User: The target is a translation elongation factor-like protein from the Patescibacteria group.

Target sequence: MLEIKDRKMTYQKVGKVVHFFDKILVAVIEATDGAIKVGDMVRIGEEGTGVEQKVESMQVEHAQVDGVAKGKEAALKVTAAVKTGDVVYKVKE

Starting minibinder: MEEILKKMEKLAEKLSNPENFQTEEEQKKQAFKLADLIEKYIKIAGKESYQLAVDVLRDEIKKSTEQEERSDLIKDLIEIVDFLKNQ

Here is the predicted structure of the unmutated complex.
Amino acid sequence: MLEIKDRKMTYQKVGKVVHFFDKILVAVIEATDGAIKVGDMVRIGEEGTGVEQKVESMQVEHAQVDGVAKGKEAALKVTAAVKTGDVVYKVKE
Amino acid sequence: MEEILKKMEKLAEKLSNPENFQTEEEQKKQAFKLADLIEKYIKIAGKESYQLAVDVLRDEIKKSTEQEERSDLIKDLIEIVDFLKNQ
């Protein structure tokens, strides 16, 4: 019998939703507590009800960016509805 | 900068009521004008994080074929104006 080691997954608060546009599924995110990078797995909202997704792209102005540094804002397409004020958590391994 | 905001508010008020427009083309034209004003304002105000929403809304409004769909998209555009006004 193969023994599978339990993975330890943690969620770190990194920011919050500043604005959500529900018809186009675009959220503006502020990185209040930590940086968010393209490729990160995030949870927007709380466990059980939040939206979990990979950050596929982020934009500021007319440019795609690799991420958003602490204290900055960027736009993100989300896979389902979120709410203004929702906390954004980054998956840490 | 205050002049652009006043123009945005005026146009947003007109766009908030679909009955102000007799044709789809007229409504879309005014919505594109509002999007252009918002784009100018966010650049000056340092709110370029909102540019993606403006771009997607402009494109979706252009593509829209139903009044209800177009009005819903315009509502999101107006919401940007309301947000910027309260900053």

All structures and binding effects here are computed, not measured.

The first candidate is E48S/E60S. In helix 3, the binder's Glu48 forms a backbone hydrogen bond with the target's Glu61 and rests against it despite their like charges. The binder's Glu60 grazes the target's Ile24. What's the predicted effect on binding?

Expert: Neutral. Ser48 keeps the backbone bond and the packing, and Ser60 still only grazes Ile24. Removing the like charge brings no evident gain in this pairing, so the starting sequence remains the working design.

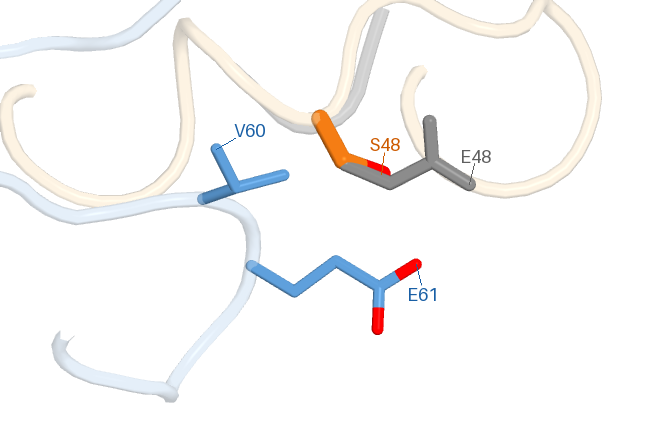
E48S beside the target's Val60 and Glu61, with the old side chain gray, the new one orange and target residues blue. Only one of the repeated predictions is pictured each time, with dashes for its possible hydrogen bonds; the text follows the consensus of the predictions, so the two can differ.

User: E48T/E79L changes Glu48 again, along with the binder's Glu79 in helix 4, which packs against and hydrogen-bonds to the target's His19. Summarise the consequence.

Expert: Reduced binding is predicted. Thr48 keeps its contacts with Glu61, while Leu79 cannot make the hydrogen bond and only brushes the target's His19 and Phe20. That loss may contribute, but neither mutation is tested alone.

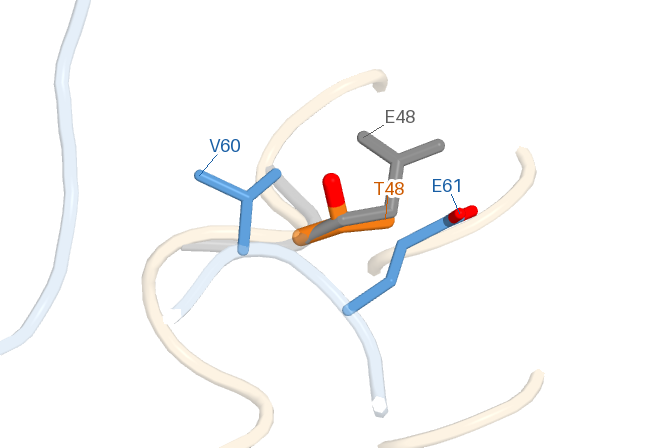
E48T with the target's Val60 and Glu61.

User: Is A53V/L73W favourable? The binder's Ala53, in helix 3, sits against the target's Phe21, and its Leu73, in helix 4, lightly touches the target's Lys23 and Ile24.

Expert: No, it is predicted to be unfavourable. Val53 adds contact with the target's Val26, and the binder's Glu79 reaches Phe21. But Trp73 finds no steady target contact, and the binder's Lys47 loses its salt bridge to the target's Glu73. Either larger side chain could be shifting the fit.

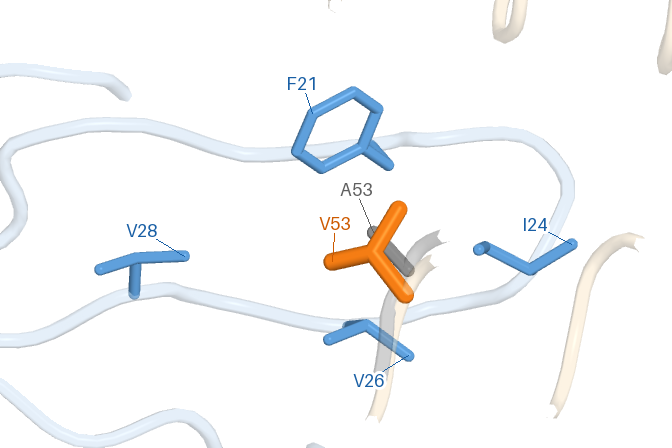
A53V among the target's Phe21, Ile24, Val26 and Val28.

User: The binder's Leu52, in helix 3, lies against the target's Val26, Gln59 and Ala75. Would L52M loosen its grip?

Expert: No, the modelled grip stays about the same. Met52 keeps those contacts and also reaches the target's Leu76. The site seems to accept either hydrophobic side chain, and the working design keeps leucine.

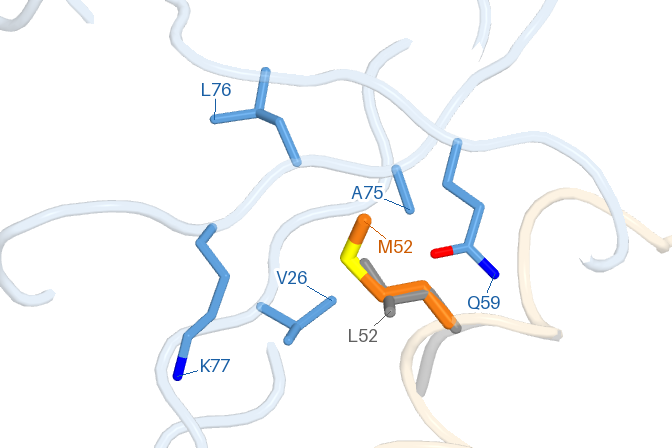
L52M with the target's Val26, Gln59, Ala75, Leu76 and Lys77.

User: The binder's Glu39, in helix 2, hydrogen-bonds to the target's His62. Should I expect E39D to leave binding intact or change it?

Expert: Expect it to leave binding essentially intact. The shorter Asp39 has no steady target contact, which suggests that the hydrogen bond contributes little. Glu39 stays.

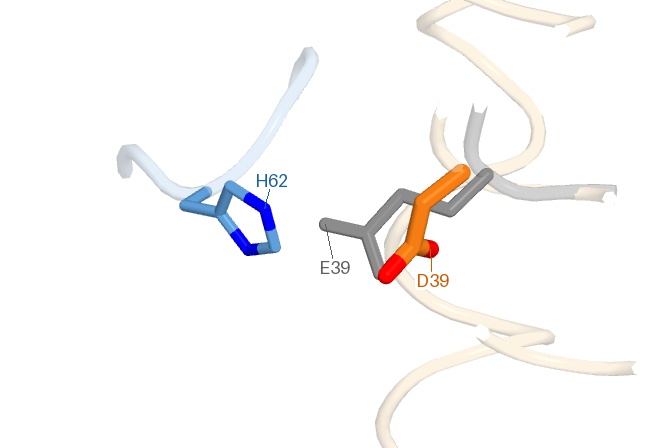
E39D with the target's His62.

User: The binder's Gln51, in helix 3, packs against the target's Glu61 and His62. Does Q51E reduce binding?

Expert: Yes, it reduces predicted binding. Glu51 keeps the packing and gains hydrogen bonds to the backbone of both residues, but the binder's Glu48 loses its backbone bond to Glu61. Another negative charge here may unsettle the contact with that acidic loop.

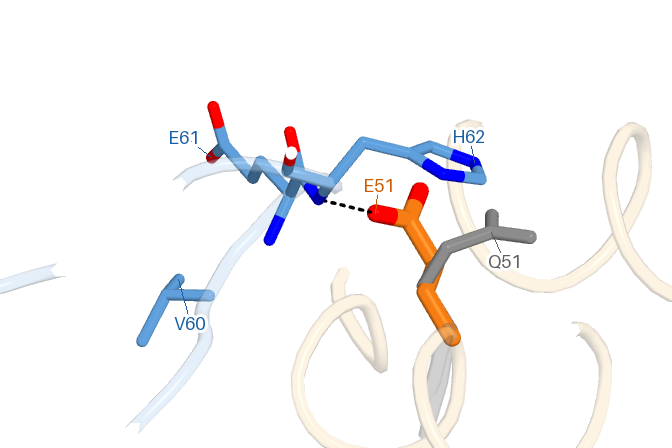
Q51E with the target's Val60, Glu61 and His62.

User: The binder's Gln27, in helix 2, has no steady contact with the target. What's the effect of Q27E?

Expert: Neutral, by prediction. Glu27 makes no lasting contact either, so its charge is probably too distant to matter. The working design is still the starting sequence.

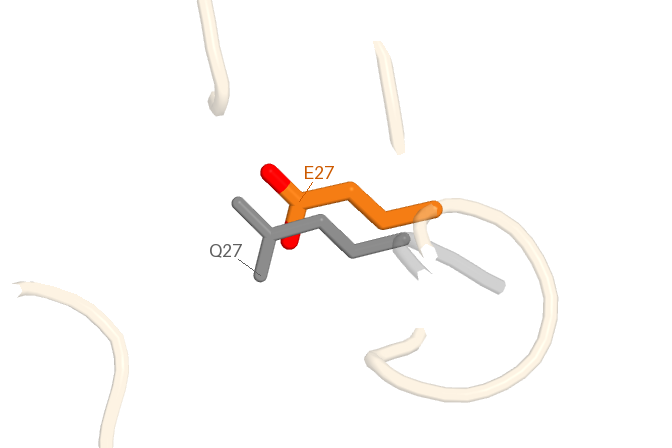
Q27E, with no target residue close enough to be drawn.

User: E48G/S49A changes the binder's Glu48, beside the target's Glu61, and its helix 3 neighbour Ser49, which hydrogen-bonds to the target's Glu73 and packs against Glu73 and Ala74. Summarise the consequence for binding.

Expert: Greatly enhanced binding is predicted, and this becomes the working design. Gly48 keeps only the backbone bond to Glu61, while Ala49 keeps the packing without the hydrogen bond.

Charge relief alone is an unlikely explanation, since the Ser48 and Thr48 candidates also remove that charge. Glycine may let the backbone settle better, or alanine may favour the helix and suit a close fit. Their contributions cannot be separated.

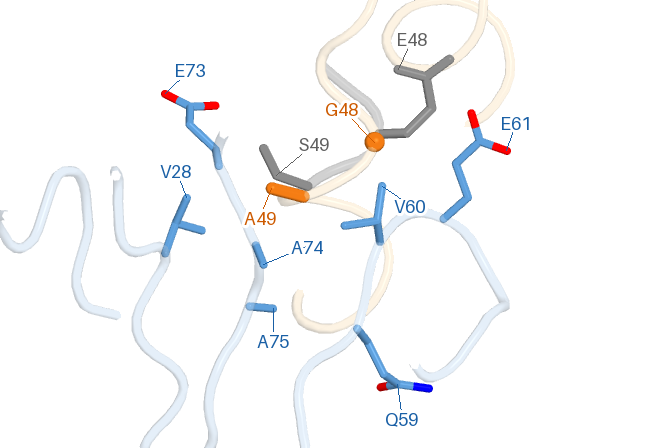
E48G/S49A with the target's Val28, Gln59 to Glu61, and Glu73 to Ala75.

User: The binder's Asp76, in helix 4, packs against the target's Phe21 and lies near its Asp22, a like charge. Is D76Q a favourable change?

Expert: Yes, it is predicted to be favourable, and it joins the working design. Gln76 packs against the target's Phe21 and Lys23 and hydrogen-bonds to Asp22 and the Lys23 backbone. A longer, neutral amide probably replaces repulsion with well-placed bonds. The gain comes even though the binder's Tyr50 and Glu79 lose their hydrogen bonds to the target's His19.

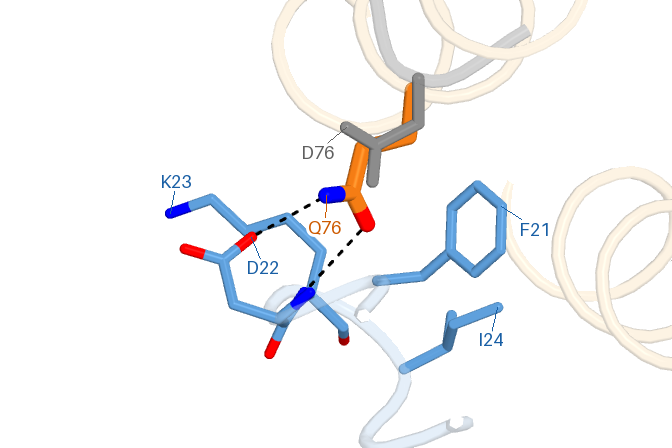
D76Q with the target's Phe21, Asp22, Lys23 and Ile24.

User: In the working design, the binder's loop residue Lys47 only just reaches the target's Glu73. Would K47R lose grip?

Expert: No, the predicted grip is about the same. Arg47 forms a salt bridge with Glu73, but such a pair may gain little if water competes for both charges. Lys47 stays.

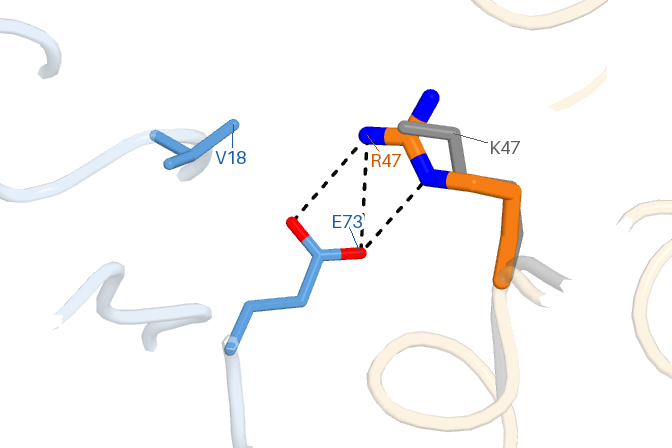
K47R with the target's Val18 and Glu73.

User: Q51S returns to the binder's Gln51, which rests against the target's Glu61 and His62. Should I expect binding to hold or change?

Expert: Expect a change for the worse. Ser51 still touches both residues, so the contacts don't explain the drop. Together with Q51E, it suggests that both glutamine's length and its neutrality matter.

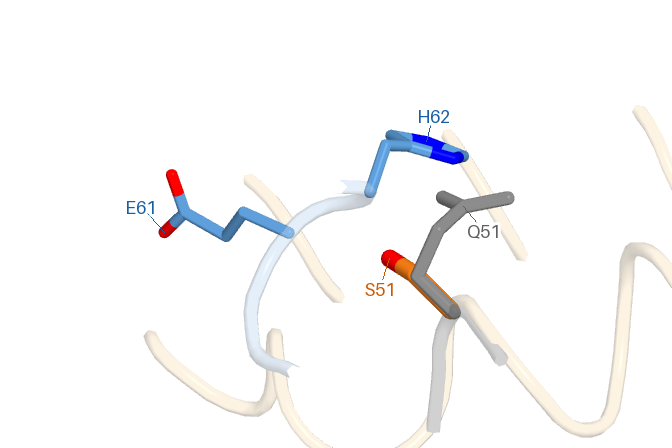
Q51S with the target's Glu61 and His62.

User: The binder's Gln76 packs against the target's Phe21 and Lys23 and bonds to Asp22 and the Lys23 backbone. Does Q76N reduce binding?

Expert: Yes, the prediction is weaker binding. Asn76 keeps all those contacts and adds a bond to the Asp22 backbone, so no lost contact accounts for it. The shorter amide may reach its partners with poorer geometry.

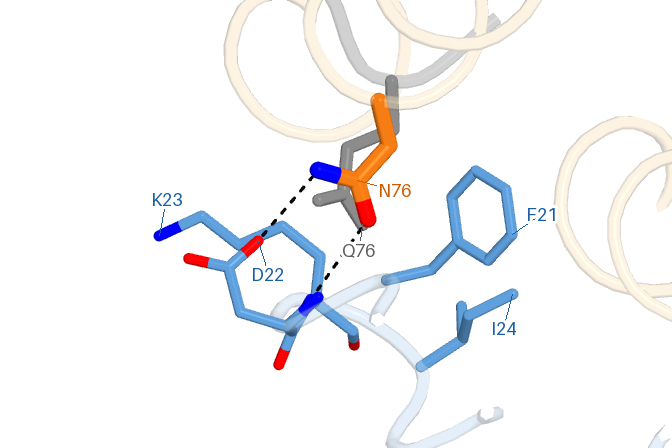
Q76N with the target's Phe21, Asp22, Lys23 and Ile24.

User: The binder's Ile80, in helix 4, lies against the target's Phe21. What's the effect of I80N, in brief?

Expert: Strongly negative, in the prediction. Asn80 still touches Phe21, but the binder's Tyr50 no longer packs against the target's His19. A polar amide is probably a poor cover for the aromatic ring, and it may disturb the neighbouring side chains.

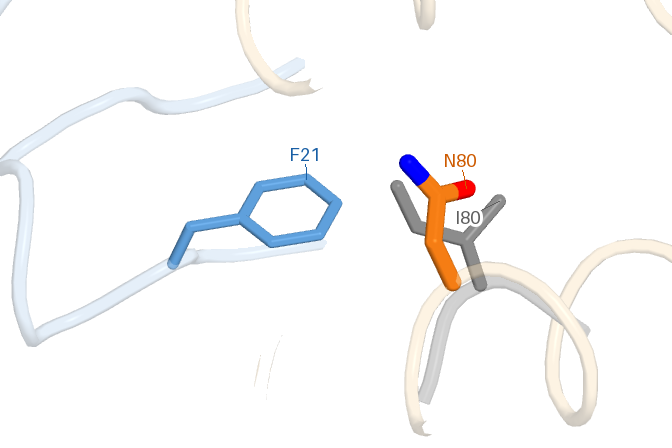
I80N with the target's Phe21.

User: The binder's Asp72, in helix 4, now packs against the target's Lys23 and forms a salt bridge with it. Summarise the consequence of D72Y.

Expert: Much reduced binding is predicted. Tyr72 hydrogen-bonds to the target's Asp22 and packs against Asp22 and Lys23. The binder's Leu73 and Phe83 also gain contact with the target's Lys23 and Val18, respectively. However, the salt bridge is gone, and the binder's Gln76 loses both its packing and its backbone bond with Lys23. The bulky ring likely disrupts the polar contacts at this loop.

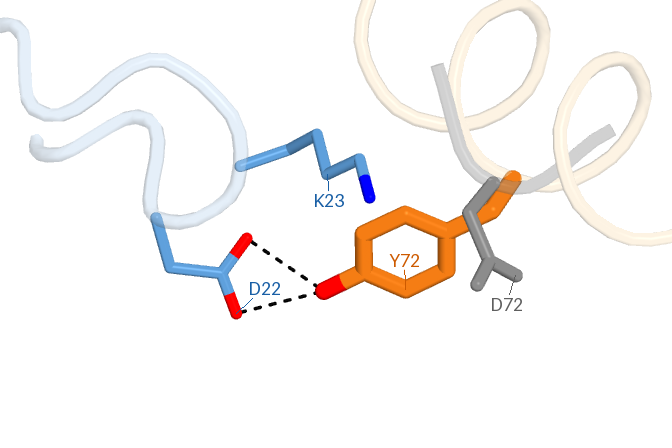
D72Y with the target's Asp22 and Lys23.

User: Is A53Q favourable? It replaces the binder's Ala53, which sits against the target's Phe21.

Expert: No, it is predicted to be highly unfavourable. Gln53 touches the target's Phe21 and Ile24, and the binder's Ala49 gains the target's Val28. But the binder's Leu57, Asp72 and Gln76 lose their packing against the target's Ile24, Lys23 and Phe21, respectively. A long polar side chain probably wedges this hydrophobic patch apart. The Val53 candidate also fits a preference for something small, though it carries a second mutation.

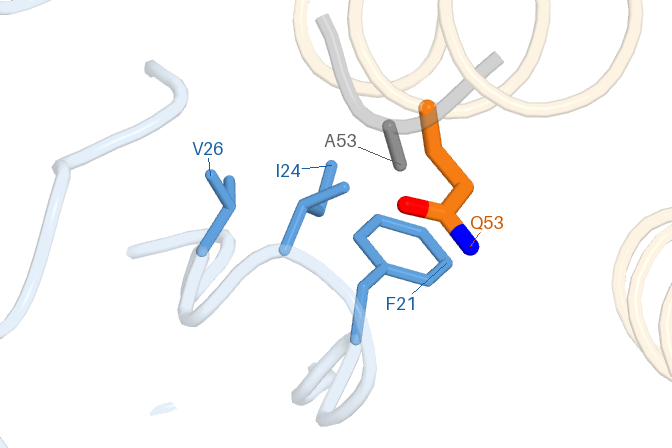
A53Q with the target's Phe21, Ile24 and Val26.

User: Would Q76V lose grip? It replaces the binder's Gln76, with its packing against the target's Phe21 and Lys23 and its bonds to Asp22 and Lys23.

Expert: Yes, the modelled grip loosens greatly. Val76 touches only Phe21, and the binder's Asp72 stops packing against Lys23, although its Phe83 gains the target's Val18. Valine has no side-chain hydrogen bonds to offer. Taken with aspartate and asparagine, this suggests the site prefers a neutral polar group with glutamine's reach.

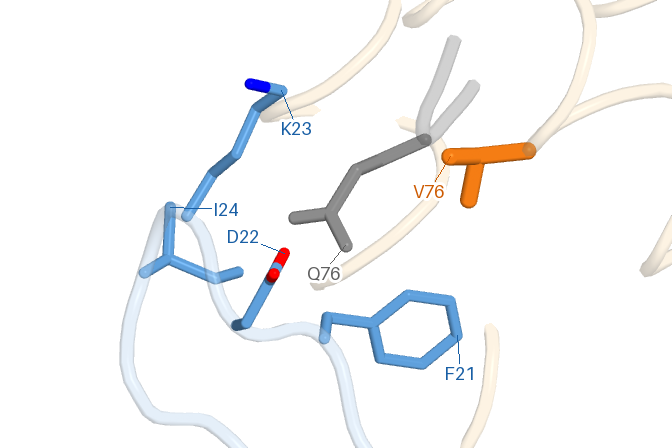
Q76V with the target's Phe21, Asp22, Lys23 and Ile24.

User: The binder's Tyr50, in helix 3, packs against the target's His19, Phe21 and Val28. Should I expect Y50K to leave binding intact or change it?

Expert: Expect a large change for the worse. Lys50 keeps Val28 and forms a salt bridge with the target's Glu73, but it loses His19 and Phe21. The charge pair apparently cannot replace a broad ring lying against those two rings.

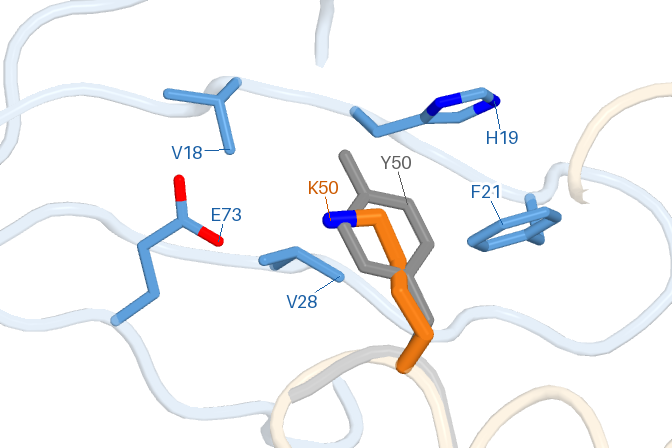
Y50K with the target's Val18, His19, Phe21, Val28 and Glu73.

User: Which design is best overall, and what does this target want from a binder?

Expert: The best carries E48G/S49A/D76Q. It is predicted to bind far better than the start, with a confidently modelled interface.

Final sequence: MEEILKKMEKLAEKLSNPENFQTEEEQKKQAFKLADLIEKYIKIAGKGAYQLAVDVLRDEIKKSTEQEERSDLIKQLIEIVDFLKNQ

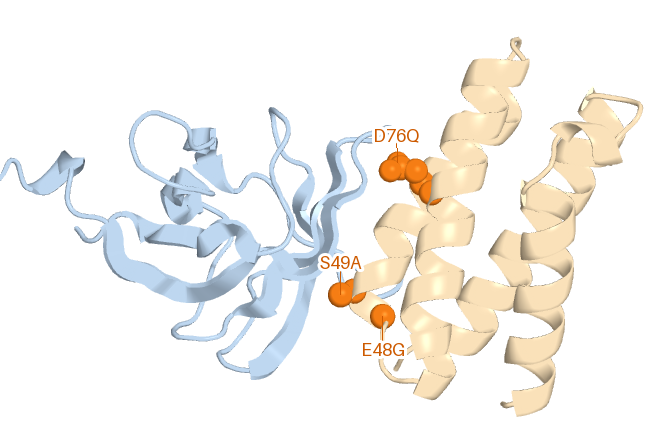
The final complex, with the target pale blue, the binder pale orange and the side chains that differ from the start as orange spheres.

The predictions favour a close hydrophobic fit around the target's Phe21, with an aromatic ring at binder position 50, a small residue at 53 and a nonpolar one at 80. Leucine or methionine suits 52, while the binder's Val56 and Leu57 cover the target's Ile24.

Near the target's Glu61, His62 and Glu73, they favour the binder's Gly48 and Ala49 as a pair, with the backbone bond to Glu61 preserved, and glutamine at 51. At the target's Asp22 and Lys23, they favour glutamine at binder position 76, supported by a small acidic residue at 72.

They disfavour polar replacements against Phe21 at binder positions 50, 53 and 80, a bulky ring at 72, and acidic or shorter side chains at 51 and 76. Changes tried at 27, 39 and 47 make little predicted difference, and a new hydrogen bond or salt bridge does not appear worth the loss of packing around Phe21.